Interviewer: The target is a DUF7352 domain-containing protein: MTRAIHRYEVPVDDCWHAVDLTGEIVHVDSRSMHTVEIWAIHGPGEPTRRGFRVYGTGHPIPDDAIHVGTAIPPGGQLVWHLLELPETT

The starting nanobody, numbered sequentially like the target, is: EVQLLESGGGEVQPGGSLRLSCAASGFTFSRSMMSWYRQAPGKQREWVSVILRGGTTYYAESVKGRFTISRDNAKNTLYLQMSSLRAEDTAVYYCAKGGWDGGKLTSDQDFYWGQGTLVTVKP

This is the structural model for those sequences.
């Protein structure tokens, strides 16, 4: 079975976004002010639905959110942080 | 045919206040990230503030605490309330559309600009 690095997008808005991933996130970056990009290993197996949201520096985040990565979009004036909500039991 | 029309600029004394408006059309305003930029004579364009579709705001350090960005989705209008104005705030202020507006992401990733409104803070 072949593995590859796939790219996914998370819009910069005030919303959580579901992304179905099979593997590890290896990079987070942003090539535009309006999206954050995830690169993750894509391989065999059942995808896990994971929830992501972009926060700017200083914006309060939920206590149970986990930091995934930080990106600086073009222009350098803003910094976007990608957060994930873990599954609850 | 995105259209952005700034208004509300003028002359003001130091310490004064002004409210800028930006009338928007040609896109789904309520789903768009909206920004203010400014350009002083002889300088490059400078980011001032951004408001996200859900109302979250961010500001450049030079204006934080003095300027407030807001939006009225029912009127398709973006606002910038400026207070405690200083000489260094003198610039042409531009309304800008940027970000994902809920439509298909396409090759058009540049910001759209208005024509600008001049703010002059007198010495």
């Amino acid at each position: 079975m072949t593995r590859a690095i796939h790219r996914y997008e998370v819009p910069v808005d005030d919303c959580w976004h579901a992304v179905d991933l099979t593997g590890e996130i290896v990079h987070v970056d942003s090539r535009s002010m309006h999206t954050v990009e995830i690169w993750a290993i894509h391989g065999p197996g059942e995808p896990t639905r994971r929830g992501f949201r972009v926060y700017g520096t200083g914006h309060p985040i939920p206590d149970d959110a986990i930091h995934v990565g930080t990106a600086i979009p073009p222009g350098g004036q803003l910094v976007w942080h990608l957060l994930e909500l873990p599954e609850t039991t | 045919e995105v259209q952005l029309l700034e208004s509300g600029g003028g002359e003001v004394q130091p310490g004064g206040s002004l409210r800028l408006s930006c009338a928007a059309s040609g896109f789904t305003f309520s789903r768009s990230m909206m920004s203010w930029y400014r350009q002083a004579p002889g300088k490059q364009r400078e980011w001032v503030s951004v408001i996200l579709r859900g109302g979250t705001t961010y500001y450049a350090e030079s204006v934080k605490g003095r300027f407030t960005i807001s939006r009225d989705n029912a009127k398709n209008t973006l606002y910038l309330q400026m207070s405690s104005l200083r000489a260094e705030d003198t610039a042409v202020y531009y309304c800008a559309k940027g970000g994902w507006d809920g439509g298909k992401l396409t090759s058009d990733q540049d910001f759209y600009w208005g024509q600008g409104t001049l703010v002059t803070v007198k010495p």

Designer: Every structure and binding effect discussed here is predicted by computation, not measured.

Interviewer: What happens to binding when the binder carries Y58I?

Designer: It probably deteriorates. In CDR2, Y58 rests against target G56, H59, L78 and W80, and hydrogen-bonds to H59 and the G56 backbone. Isoleucine lacks both ring and hydroxyl, a likely cause, though the variant cannot be placed reliably on the target.

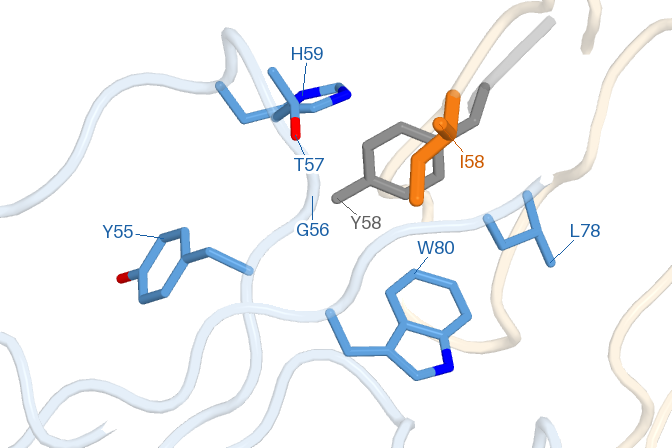
Y58I near target G56, H59, L78 and W80, with the old side chain gray, the new one orange and target residues blue. Throughout, dashed lines are the polar contacts of just the one model drawn; the description keeps to bonds found in a majority of the models.

Interviewer: Does the variant with V50Y and G99E retain less affinity than the incumbent, our best design so far?

Designer: Yes, it is predicted to retain less. Binder V50 in CDR2 touches target M33, and G99 in CDR3 grazes target H34. Larger side chains might crowd this patch, but no dependable pose emerges, and neither replacement can be blamed alone.

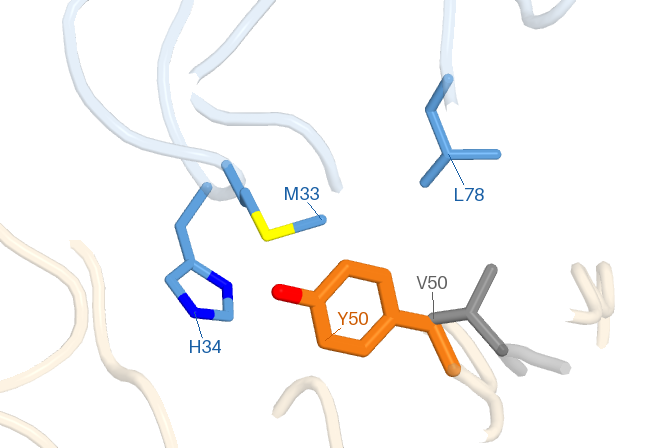
V50Y beside target M33, H34 and L78.

Interviewer: Is it correct to say that Q109H outperforms the incumbent?

Designer: No, predicted binding is on par. Neither side chain keeps a lasting target contact from this CDR3 position, and the starting design stays.

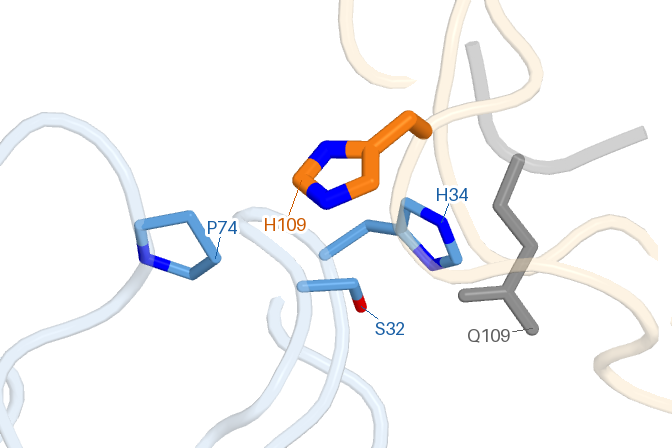
Q109H with target S32, H34 and P74.

Interviewer: Weaker or stronger: the binder with K104E and L105T?

Designer: Stronger in the prediction, so both CDR3 replacements carry forward. Position 104 has no stable contact before or after, and threonine gives up leucine's packing against target E9. The contacts don't explain the gain, and the trial doesn't separate the replacements.

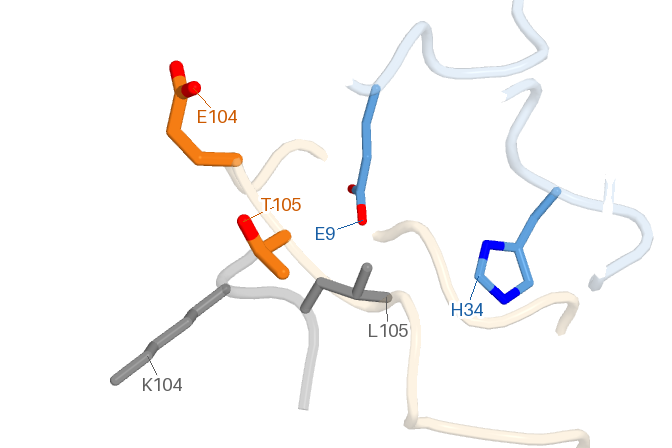
K104E and L105T with target E9 and H34.

Interviewer: Is M33Y with W100S worth pursuing?

Designer: No, it is expected to bind far worse. The binder's M33, in CDR1, nestles against target V12, M33 and H34, while W100 in CDR3 lies on target P11. Tyrosine may fit less readily than flexible methionine, and serine removes a broad ring. Without a trustworthy pose, either or both could be responsible.

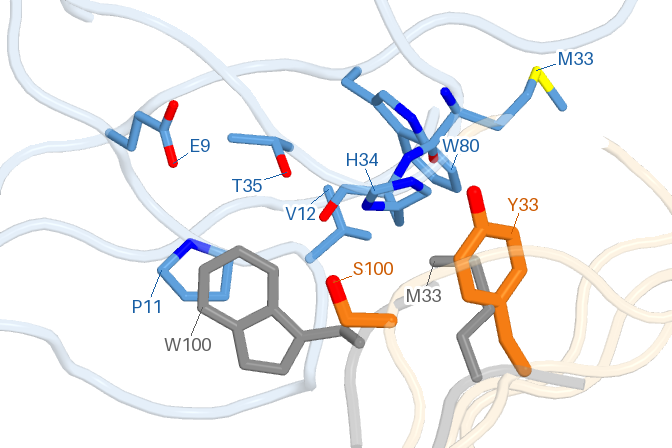
M33Y and W100S among target P11, V12, M33 and H34.

Interviewer: What happens to binding with L52F and Y58W?

Designer: It probably deteriorates sharply. Binder L52, in CDR2, sits against target V12 and D14, and Y58 hydrogen-bonds to target G56 and H59. Both replacements add bulk, and tryptophan lacks the hydroxyl. Crowding is plausible, but the variant's placement is uncertain.

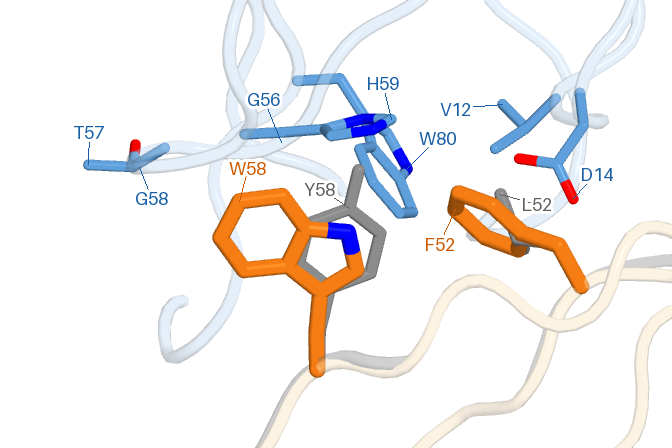
L52F and Y58W laid onto the earlier design's pose, near target V12, D14, G56, H59 and W80.

Interviewer: Does T105K retain less affinity than the incumbent?

Designer: No, it holds more in the model and becomes the incumbent. Where threonine has no regular partner, lysine lies against target E9 and forms a salt bridge, so complementary charge likely helps. Binder W100 also gains packing with target E9 and a hydrogen bond to the H34 backbone, while binder R53 reaches target C15.

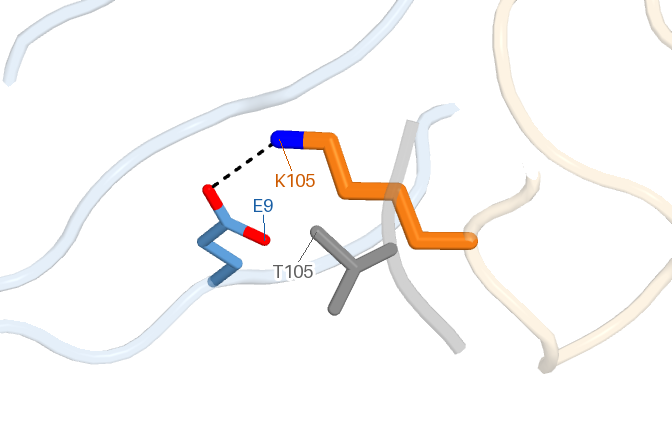
T105K beside target E9.

Interviewer: Is it correct that D110E outperforms the incumbent?

Designer: No, it is predicted to underperform by a wide margin. D110, in CDR3, makes a backbone hydrogen bond to target H34. Glutamate holds no contact, and the new contacts of binder R53 and W100 disappear. The charge is the same, so the extra length may unsettle the loop.

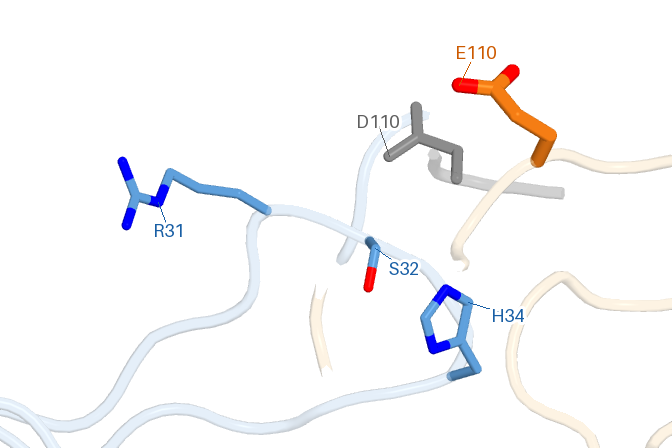
D110E near target R31, S32 and H34.

Interviewer: Weaker or stronger: the binder with L52V?

Designer: Much weaker, as modelled. Leucine lies along target V12, D13 and D14. Valine is also hydrophobic but may be too short to reach them, although there is no reliable pose to confirm that.

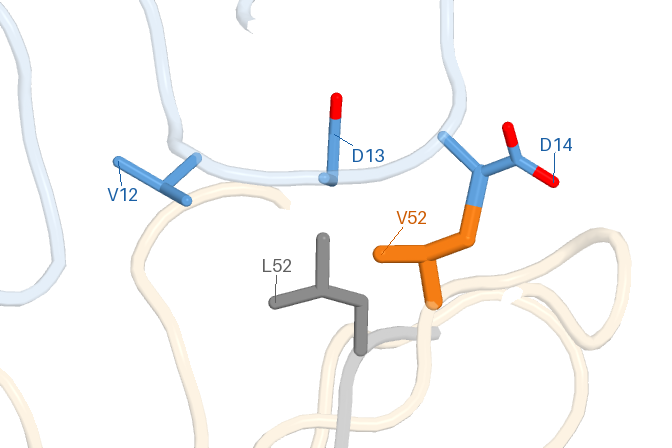
L52V beside target V12, D13 and D14.

Interviewer: Is G99P worth pursuing?

Designer: Yes, it is predicted to bind better, and it carries forward. Proline settles against target H34, which glycine only brushes, and may also stiffen CDR3. Binder D110 gains a hydrogen bond to H34 as binder Q109 loses its backbone bond there, and framework E61 gains a backbone bond to target Q77.

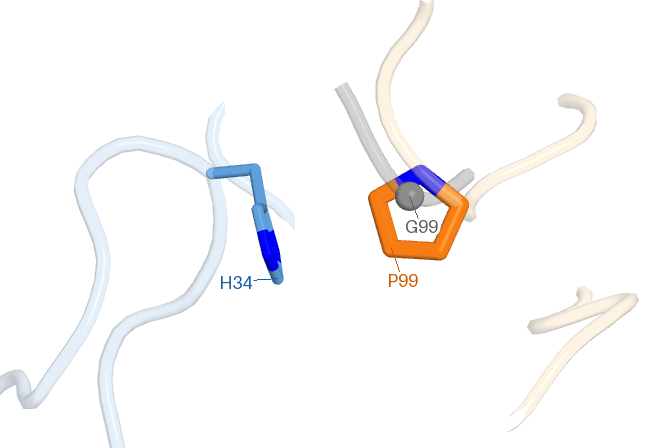
G99P beside target H34.

Interviewer: What happens to binding with K105S?

Designer: It probably falls steeply. Short, neutral serine hardly reaches target E9, and the salt bridge is gone, which supports a role for lysine's charge. Binder M33 also loses target V12, binder V50 loses target M33, and binder D110 loses its backbone bond to target H34.

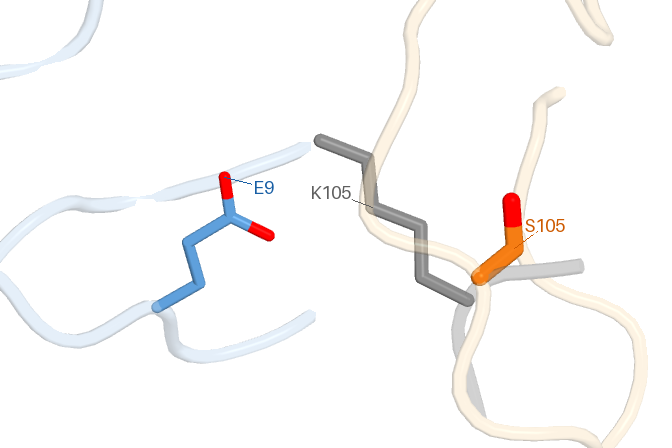
K105S beside target E9.

Interviewer: Does W100E retain less affinity than the incumbent?

Designer: Yes, far less by prediction. Tryptophan covers target E9, P11 and H34 and hydrogen-bonds to T35 and the H34 backbone. Glutamate keeps none of this, and E9 may repel it. Farther away, binder R53 loses its salt bridge with target D13.

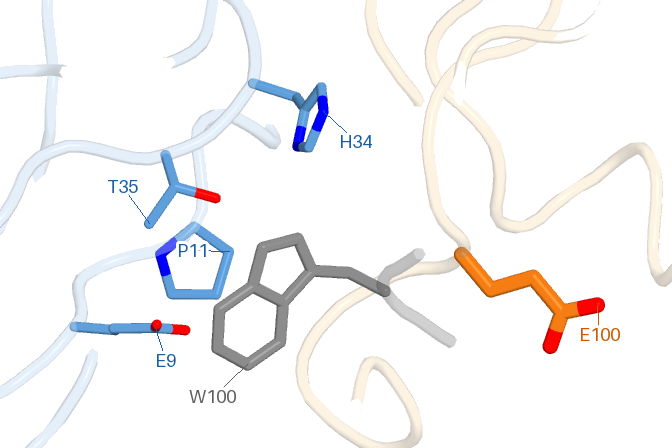
W100E with target E9, P11, H34 and T35.

Interviewer: Is it correct that V50Y alone outperforms the incumbent?

Designer: No, its computed binding is weaker. Valine touches target M33, and tyrosine extends to L78 and W80 as well, but the binder's M33 loses contact with the target's M33. The ring seems to gain its reach at the expense of neighbouring packing.

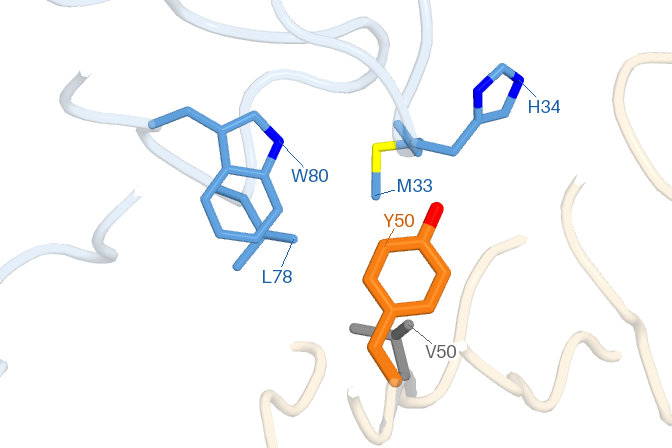
V50Y among target M33, H34, L78 and W80.

Interviewer: Weaker or stronger: the binder with K105Y?

Designer: Weaker, the prediction says. Tyrosine trades the salt bridge with target E9 for a glancing touch on H34. Binder Y58 loses packing with target H59, and binder D110 its backbone bond to H34. Bulk apparently cannot substitute for positive charge here.

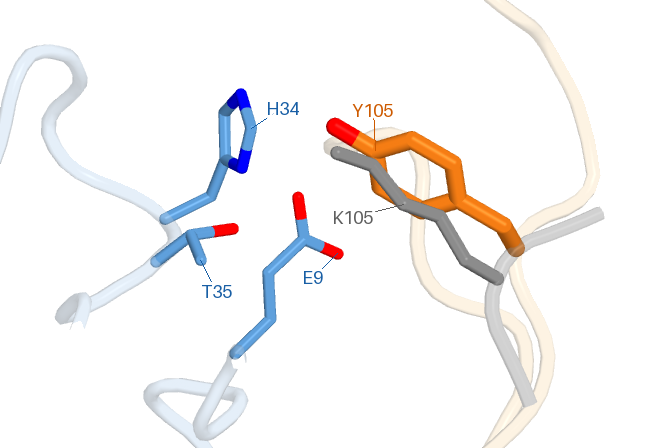
K105Y near target E9, H34 and T35.

Interviewer: Is L52R worth pursuing?

Designer: No, it is expected to bind far worse. Arginine leaves target V12 and D13, forms a salt bridge with D14, and reaches W80 and the V54 backbone. But binder G55 and T56 lose their hydrogen bonds to target D14. Although binder R53 gains one there, the rearrangement seems to cost more than it returns.

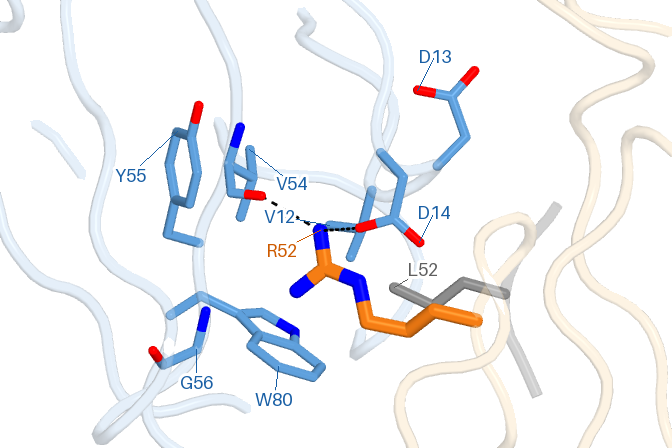
L52R among target V12, D13, D14, V54 and W80.

Interviewer: What happens to binding with P99L?

Designer: It probably deteriorates greatly. Leucine still touches target H34, but binder D110 loses its hydrogen bonds to that residue. This suggests that proline supplies a useful loop shape as well as a hydrophobic surface.

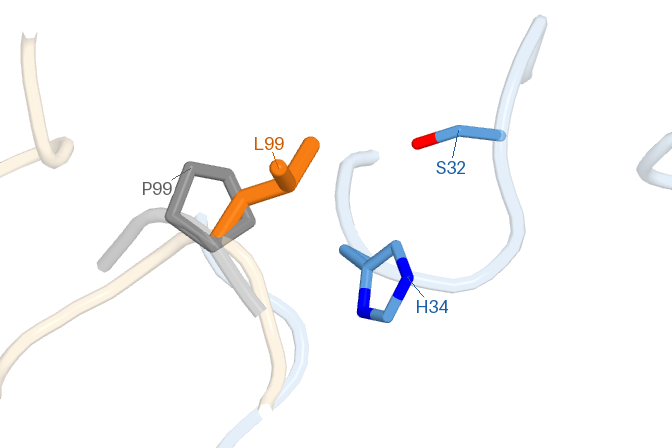
P99L near target S32 and H34.

Interviewer: Does D110L retain less affinity than the incumbent?

Designer: Yes, much less in the model. Aspartate's hydrogen bonds to target H34 vanish, and leucine finds no lasting contact. The two branch similarly, so this position appears to depend on polarity as well as size.

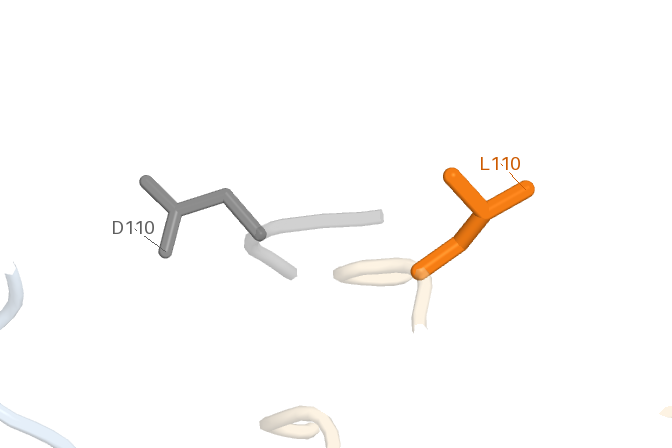
D110L with the old binder laid onto the new pose, and no target residue close enough to draw.

Interviewer: Is it correct that G54H with D110T outperforms the incumbent?

Designer: No, it is predicted to underperform. In CDR2, histidine keeps glycine's backbone bond to target D14 and adds packing against D14 and C15. Threonine keeps the backbone bond to target H34 but loses aspartate's other hydrogen bond there. Binder L52 and R53 also lose packing with target V12 and D13, respectively. The trial cannot apportion the loss.

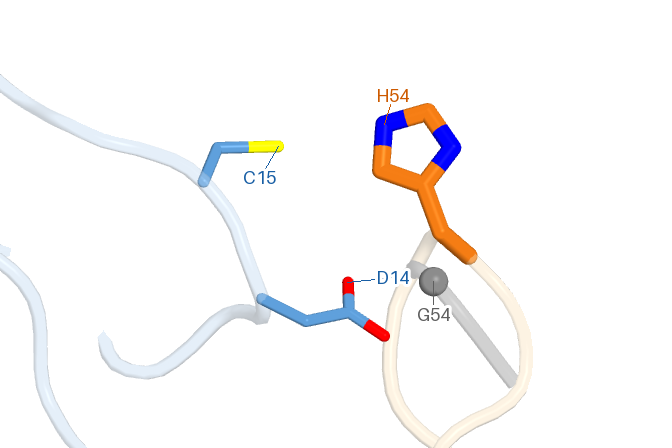
G54H beside target D14 and C15.

Interviewer: Which design ranks best overall?

Designer: The one carrying G99P, K104E and L105K relative to the start. It is predicted to bind far better, with a confidently modelled interface: EVQLLESGGGEVQPGGSLRLSCAASGFTFSRSMMSWYRQAPGKQREWVSVILRGGTTYYAESVKGRFTISRDNAKNTLYLQMSSLRAEDTAVYYCAKGPWDGGEKTSDQDFYWGQGTLVTVKP

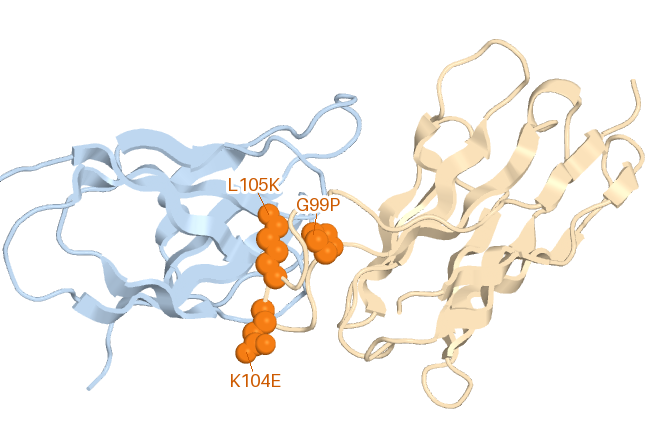
The whole final complex, with the target pale blue, the binder pale orange and side chains that differ from the start as orange spheres.

Interviewer: What does this target want from a binder?

Designer: In CDR3, the predictions favor proline at 99 and aspartate at 110 against target H34, tryptophan at 100 across target E9, P11 and H34, and positively charged lysine at 105 opposite E9. Binder E104 has no demonstrated benefit of its own.

In CDR2, they favor compact valine at 50 against target M33, leucine at 52 along target V12 to D14, and tyrosine at 58 for packing and hydrogen bonds around target G56 and H59. Binder R53 pairs with target D13, and the binder's backbone from G54 to T56 holds target D14. Binder M33, Y37, W47 and F111 complete a hydrophobic surround for target M33.

The predictions argue against enlarging binder position 50, resizing 52, removing the rings at 58, 99 or 100, neutralizing 105, or replacing aspartate at 110, even with glutamate. They also disfavor added contacts that displace existing packing or hydrogen bonds.